# Minibinder variants against 6-carboxy-5,6,7,8-tetrahydropterin synthase

The target is 6-carboxy-5,6,7,8-tetrahydropterin synthase from Haemophilus influenzae.

Target sequence: MFKISKEFSFDMAHLLDGHDGKCQNLHGHTYKLQVEISGDLYKSGAKKAMVIDFSDLKSIVKKVILDPMDHAFIYDQTNERESQIATLLQKLNSKTFGVPFRTTAEEIARFIFNRLKHDEQLSISSIRLWETPTSFCEYQE

Starting binder: QNYYFKEDISDNVLLVVEEDDEGRWYLVGILFKDDGSFFPFAKSTSLDEAKKDAEDLKDELKRLLN

Folding the sequences together gives this model.
Amino acid sequence: MFKISKEFSFDMAHLLDGHDGKCQNLHGHTYKLQVEISGDLYKSGAKKAMVIDFSDLKSIVKKVILDPMDHAFIYDQTNERESQIATLLQKLNSKTFGVPFRTTAEEIARFIFNRLKHDEQLSISSIRLWETPTSFCEYQE
Amino acid sequence: QNYYFKEDISDNVLLVVEEDDEGRWYLVGILFKDDGSFFPFAKSTSLDEAKKDAEDLKDELKRLLN
Repeated sequence: MFKISKEFSFDMAHLLDGHDGKCQNLHGHTYKLQVEISGDLYKSGAKKAMVIDFSDLKSIVKKVILDPMDHAFIYDQTNERESQIATLLQKLNSKTFGVPFRTTAEEIARFIFNRLKHDEQLSISSIRLWETPTSFCEYQE
Repeated sequence: QNYYFKEDISDNVLLVVEEDDEGRWYLVGILFKDDGSFFPFAKSTSLDEAKKDAEDLKDELKRLLN
């Protein structure tokens, strides 16, 4: 069994409404995302001896995660203040990404893991998500 | 670095208008004071239009972000 991983970067802005510190104010992060895949090598075909082609992994993550989320305002759809901000940004044709949970690194990492595992080509073993260069959340099942 | 419009919105947020790198667009966006990152959300070839967009937004942004 082999493990392979690829790192990605994307930017989002958010706030945690109701937080007792600075996170209650709108702020941005450059997230680093590590996707780890585990599996056996392909036994035949053009991708023989690979767990997955890194180009295919890149294309899937781009389509499923990066394209919808990069440069977005991510917000908790169940929160009134966050939804009002999203509505204002949408009127300006700004990119938003609504989720049914508080937008902590932990919840976002779990969301990314679950979104990727529904792709039949990906055998996800773990997700790491950095909000800063030195802090990460890891999610695995 | 020079902004055609600059308004304090909250402790960490400025609303600004600046040119893009190629000088083709005037960008309206949020600038975060703590790390200098910039999130543009509108653009125009007209400076007057970009400044009007910023002016029209500033009071509601202040209300929602404070």

All structures and outcomes here come from computed predictions of the interface, not from measurements of binding.

## The binder's sheet and helix

What does F39Y, in the binder's fourth strand, do to the starting design, the first template?

Prediction: F39Y underperforms in silico and is dropped. Neither version docks convincingly, so no reliable contacts explain the cost of the added hydroxyl.

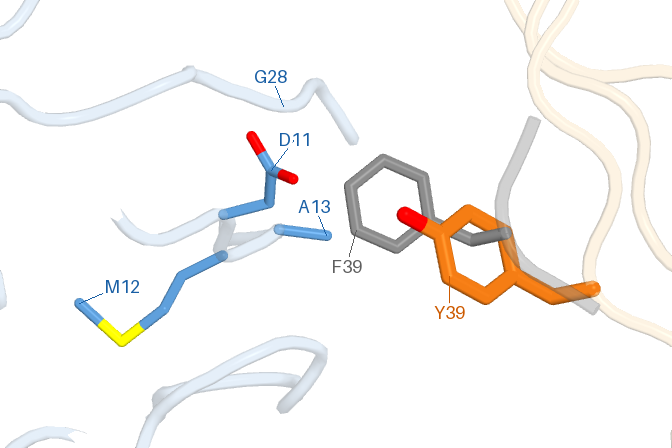
F39Y, with the old side chain in gray, the new one in orange and target D11, M12, A13 and G28 in blue. These views use one predicted model apiece and draw its polar contacts as dashes; some don't hold up in repeat predictions, and the text doesn't count them.

How does the binder fare with D35S in a loop and E60L and L64Q in its helix?

Prediction: This variant underperforms the template. Its placement stays uncertain, and the decline cannot be assigned to any one mutation.

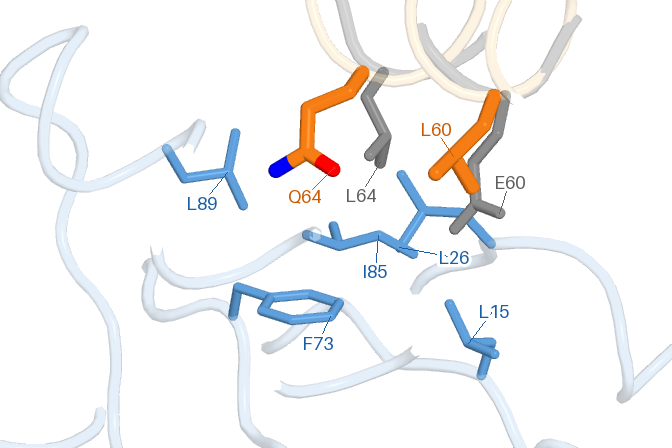
L64Q and E60L with target L15, L26, F73, I85 and L89, the old binder overlaid on the new pose.

What if two hydrophobic binder residues shrink, through F32A in the third strand and L57V in the helix?

Prediction: The pair underperforms in silico. Without a dependable pose before or after, the structures offer no reason.

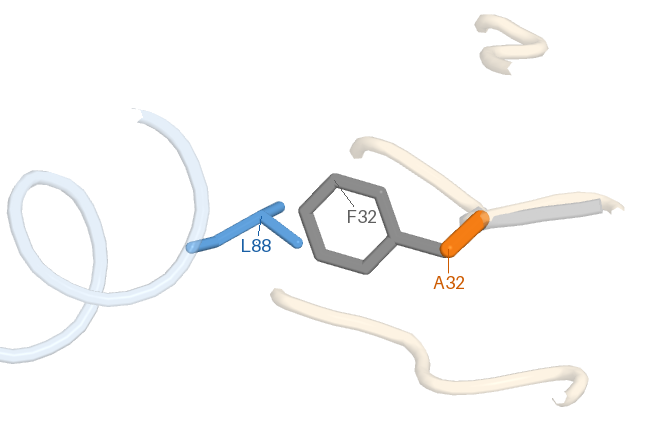
F32A with target L88, the old binder overlaid on the new pose.

What comes of E60F, which trades a charge on the binder's helix for an aromatic ring?

Prediction: E60F underperforms, leaving the start as the template. The binder still has no well-defined position from which to read contacts.

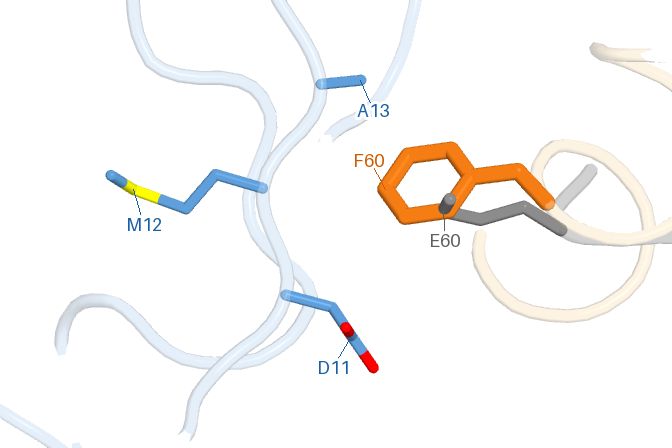
E60F with target D11, M12 and A13, the old binder overlaid on the new pose.

How does F32N, a small amide in the binder's third strand, compare?

Prediction: F32N outperforms the start by a wide margin and becomes the template. The previously unsettled binder now takes a defined pose, with its N32 hydrogen bonding to the backbone of target L26 and resting against target H27. A short amide plausibly suits this loop because it satisfies a backbone polar group, which the side chains of phenylalanine and alanine cannot do.

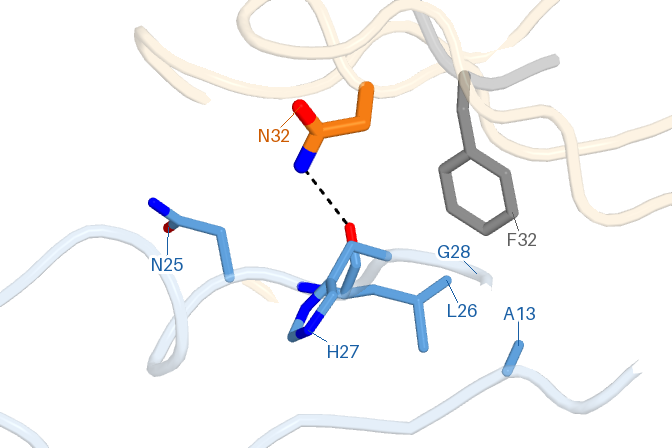
F32N with target A13, N25, L26, H27 and G28.

## Around target L92 and the L26 to G28 stretch

What is the effect of L57N in the binder's helix?

Prediction: L57N underperforms slightly and is set aside. Both side chains touch target L92, but elsewhere binder N32 loses contact with target H27. That shift, or a poorer match between an amide and leucine, may account for the small cost in this template.

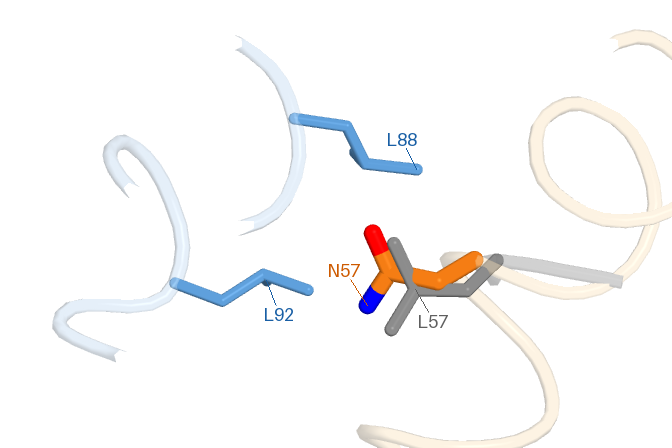
L57N with target L88 and L92.

What follows from S37Y in the binder's fourth strand?

Prediction: The variant underperforms heavily in silico. Binder S37 lies against target G28 and hydrogen bonds to its backbone, whereas tyrosine touches target G28 and H29 without that bond. Target N25 also exchanges binder N12 for V13 as a packing partner, and the backbone of binder L65 gains a hydrogen bond to target R81. These gains apparently do not make up for losing a small hydroxyl that fits close to the target's backbone.

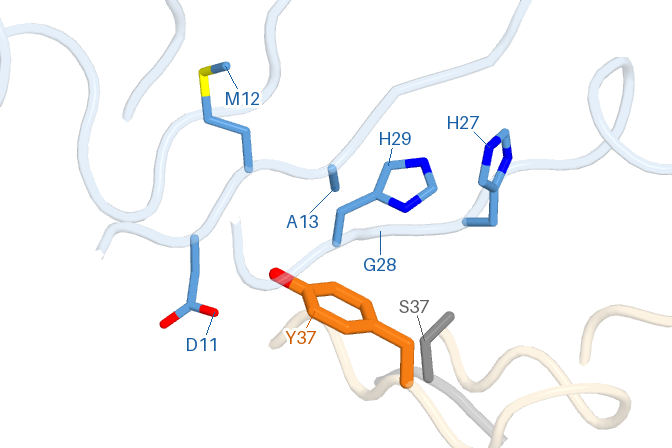
S37Y with target D11, M12, A13, H27, G28 and H29.

How do N32R in the binder's sheet and L61F in its helix perform together?

Prediction: They underperform by a large margin. In the template, binder N32 bonds to the target L26 backbone and binder L61 meets target L88; the variant has no trustworthy pose. Arginine may be too long to replace the amide, although this pairing does not separate the mutations.

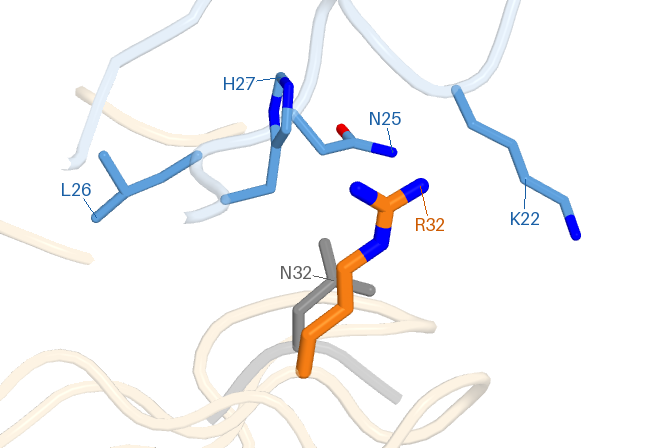
N32R with target K22, N25, L26 and H27.

## The hydrophobic surface around target L88 and L89

What happens with N32Y and F39L, on neighboring binder strands?

Prediction: This variant falls far below the template in silico. Binder F39 had nestled against target A13, F73 and L89 while N32 held the target's loop, and now the binder cannot be placed reliably. Losing the amide, the ring or both could be responsible.

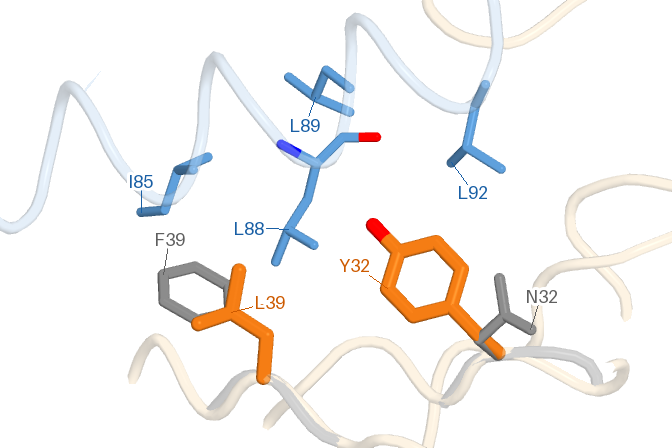
F39L and N32Y with target I85, L88, L89 and L92, the old binder overlaid on the new pose.

How does the binder respond to F41I in the fourth strand and L64V in the helix?

Prediction: It underperforms severely. Binder F41 had covered target L89 and L92, while binder L64 lay against target Q84, I85 and L88, its backbone hydrogen bonding to target R81. After the mutations, docking becomes uncertain. Smaller, beta-branched side chains may fail to reach the target's helix, and valine is a poorer helix former, but neither mutation is tested alone.

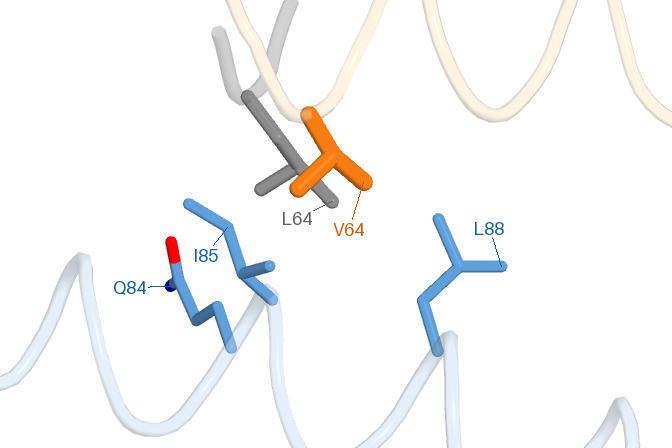
L64V with target Q84, I85 and L88.

Where do N2D, near the binder's amino terminus, and I30F, in its third strand, leave the design?

Prediction: The combination underperforms, so the template still carries only F32N. Binder position 2 makes no lasting target contact either way. F30 keeps isoleucine's contact with target L26 and adds L89, and binder F39, F41 and A42 gain contacts with target H71, S94 and L92, respectively. However, binder N32, D34 and F39 stop packing against target H27, K22 and L89, respectively, so the rearrangement may cost more than it adds.

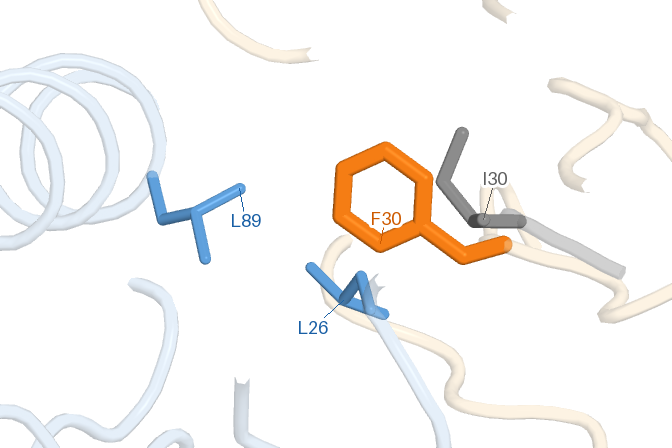
I30F with target L26 and L89.

What results from D53V and L61F in the binder's helix, together with N66Q at its end?

Prediction: The trio slightly outperforms the template in silico and replaces it. Binder position 53 still has no consistent target partner, F61 meets target L88 as leucine did, and position 66 still only grazes target R81. These contacts do not explain the gain. Tolerance of L61F here does suggest that N32R drives the earlier decline of that pair.

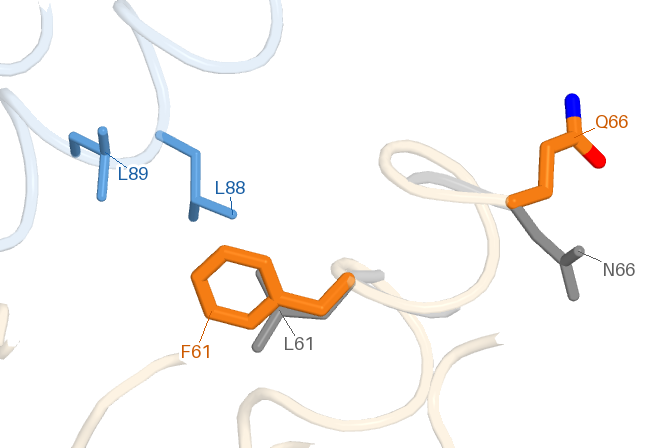
L61F and N66Q with target L88 and L89.

## Target L26 and the nearby helix

What do V13Y and F41M in the binder's sheet do alongside E60Y in its helix?

Prediction: Together they greatly underperform the new template. Beforehand, binder V13 brushes target N25 and L26, binder F41 covers target L89 and L92, and binder E60 leans on target L88. Afterward no credible pose remains. Crowding by either tyrosine or loss of the F41 ring is a possible cause.

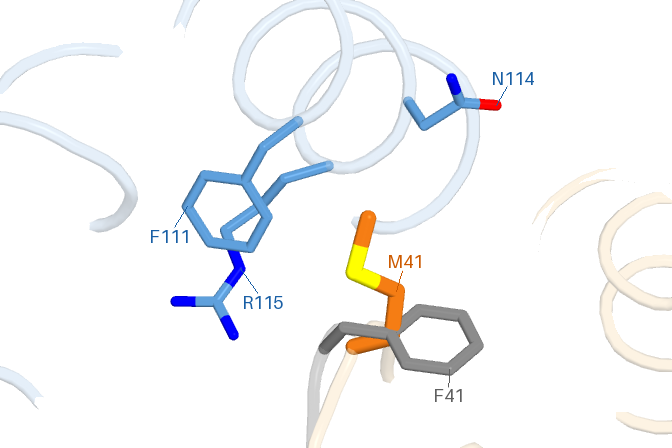
F41M with target F111, N114 and R115, the old binder overlaid on the new pose.

How does the binder fare with I30F alone on this template?

Prediction: I30F performs about level in silico and is not kept. Either side chain contacts target L26. Binder F39 additionally reaches target A72, and binder F61 reaches target L89 and L92, with no evident benefit. The earlier decline with I30F may therefore reflect N2D or the different template.

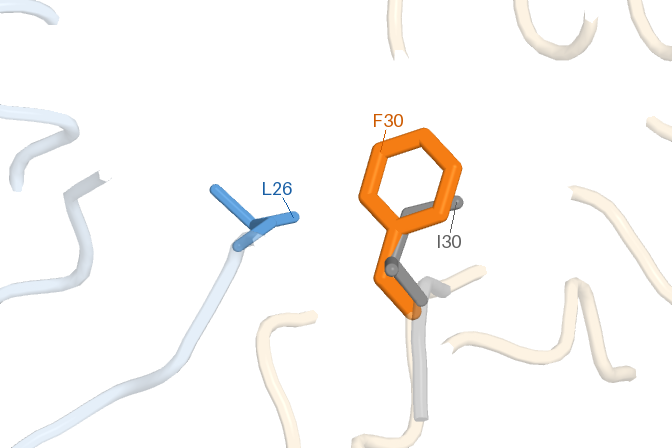
I30F with target L26.

What about V13N in the binder's second strand, combined with L57N in its helix?

Prediction: This variant outperforms the template, and both mutations are kept. Where V13 only skimmed the target's loop, binder N13 hydrogen bonds to the backbone of target L26. Binder position 57 stays against target L92. Binder F39 gains target A72 and binder F61 gains target L89 and L92, while binder N12 loses a hydrogen bond to target N25. The new backbone bond is the likeliest explanation, since L57N alone is slightly unfavorable earlier and the same packing gains accompany the neutral I30F. Still, no variant isolates V13N.

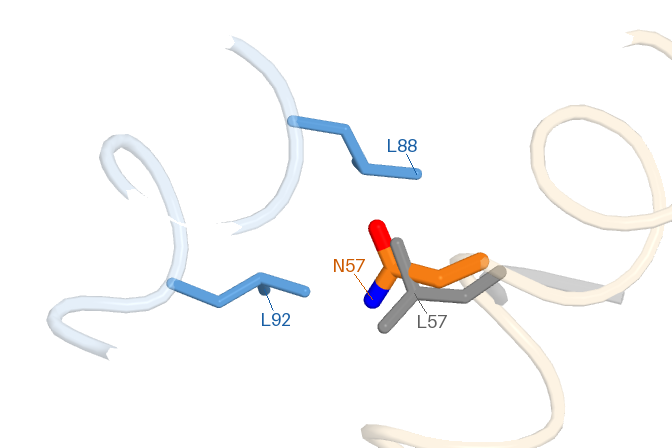
L57N with target L88 and L92.

## The whole interface

This last variant is the best overall. It carries V13N, F32N, D53V, L57N, L61F and N66Q, far outperforms the start in silico and has a confidently predicted interface.

Final binder: QNYYFKEDISDNNLLVVEEDDEGRWYLVGILNKDDGSFFPFAKSTSLDEAKKVAEDNKDEFKRLLQ

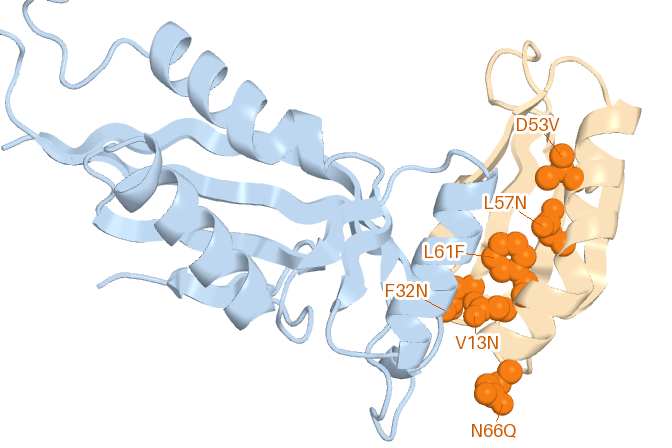
The final complex, with the target in pale blue, the binder in pale orange and side chains that differ from the start as orange spheres.

Along target L26 to G28, the predictions favor short polar side chains that hydrogen bond to backbone. That means asparagine at binder position 32 above all, serine at 37 and probably asparagine at 13. Nearby, binder D34 forms a salt bridge with target K22, and binder I30 and L65 give target L26 nonpolar partners.

On the hydrophobic surface, the predictions favor large nonpolar side chains. Binder F39 sits against target A13, A72, F73 and L89, while binder F41, F61 and L64 cover the target's helix from Q84 to L92. The support here comes from modelled contacts and combined mutations, so each residue's share is uncertain. Binder positions 30 and 57 appear more tolerant.

The predictions argue against bulky residues at binder positions 32 and 37 and, more tentatively, against giving up the rings at 39 and 41 or shortening L64. Added contacts do not reliably improve predicted binding, especially when a hydrogen bond to the target's backbone is lost in exchange.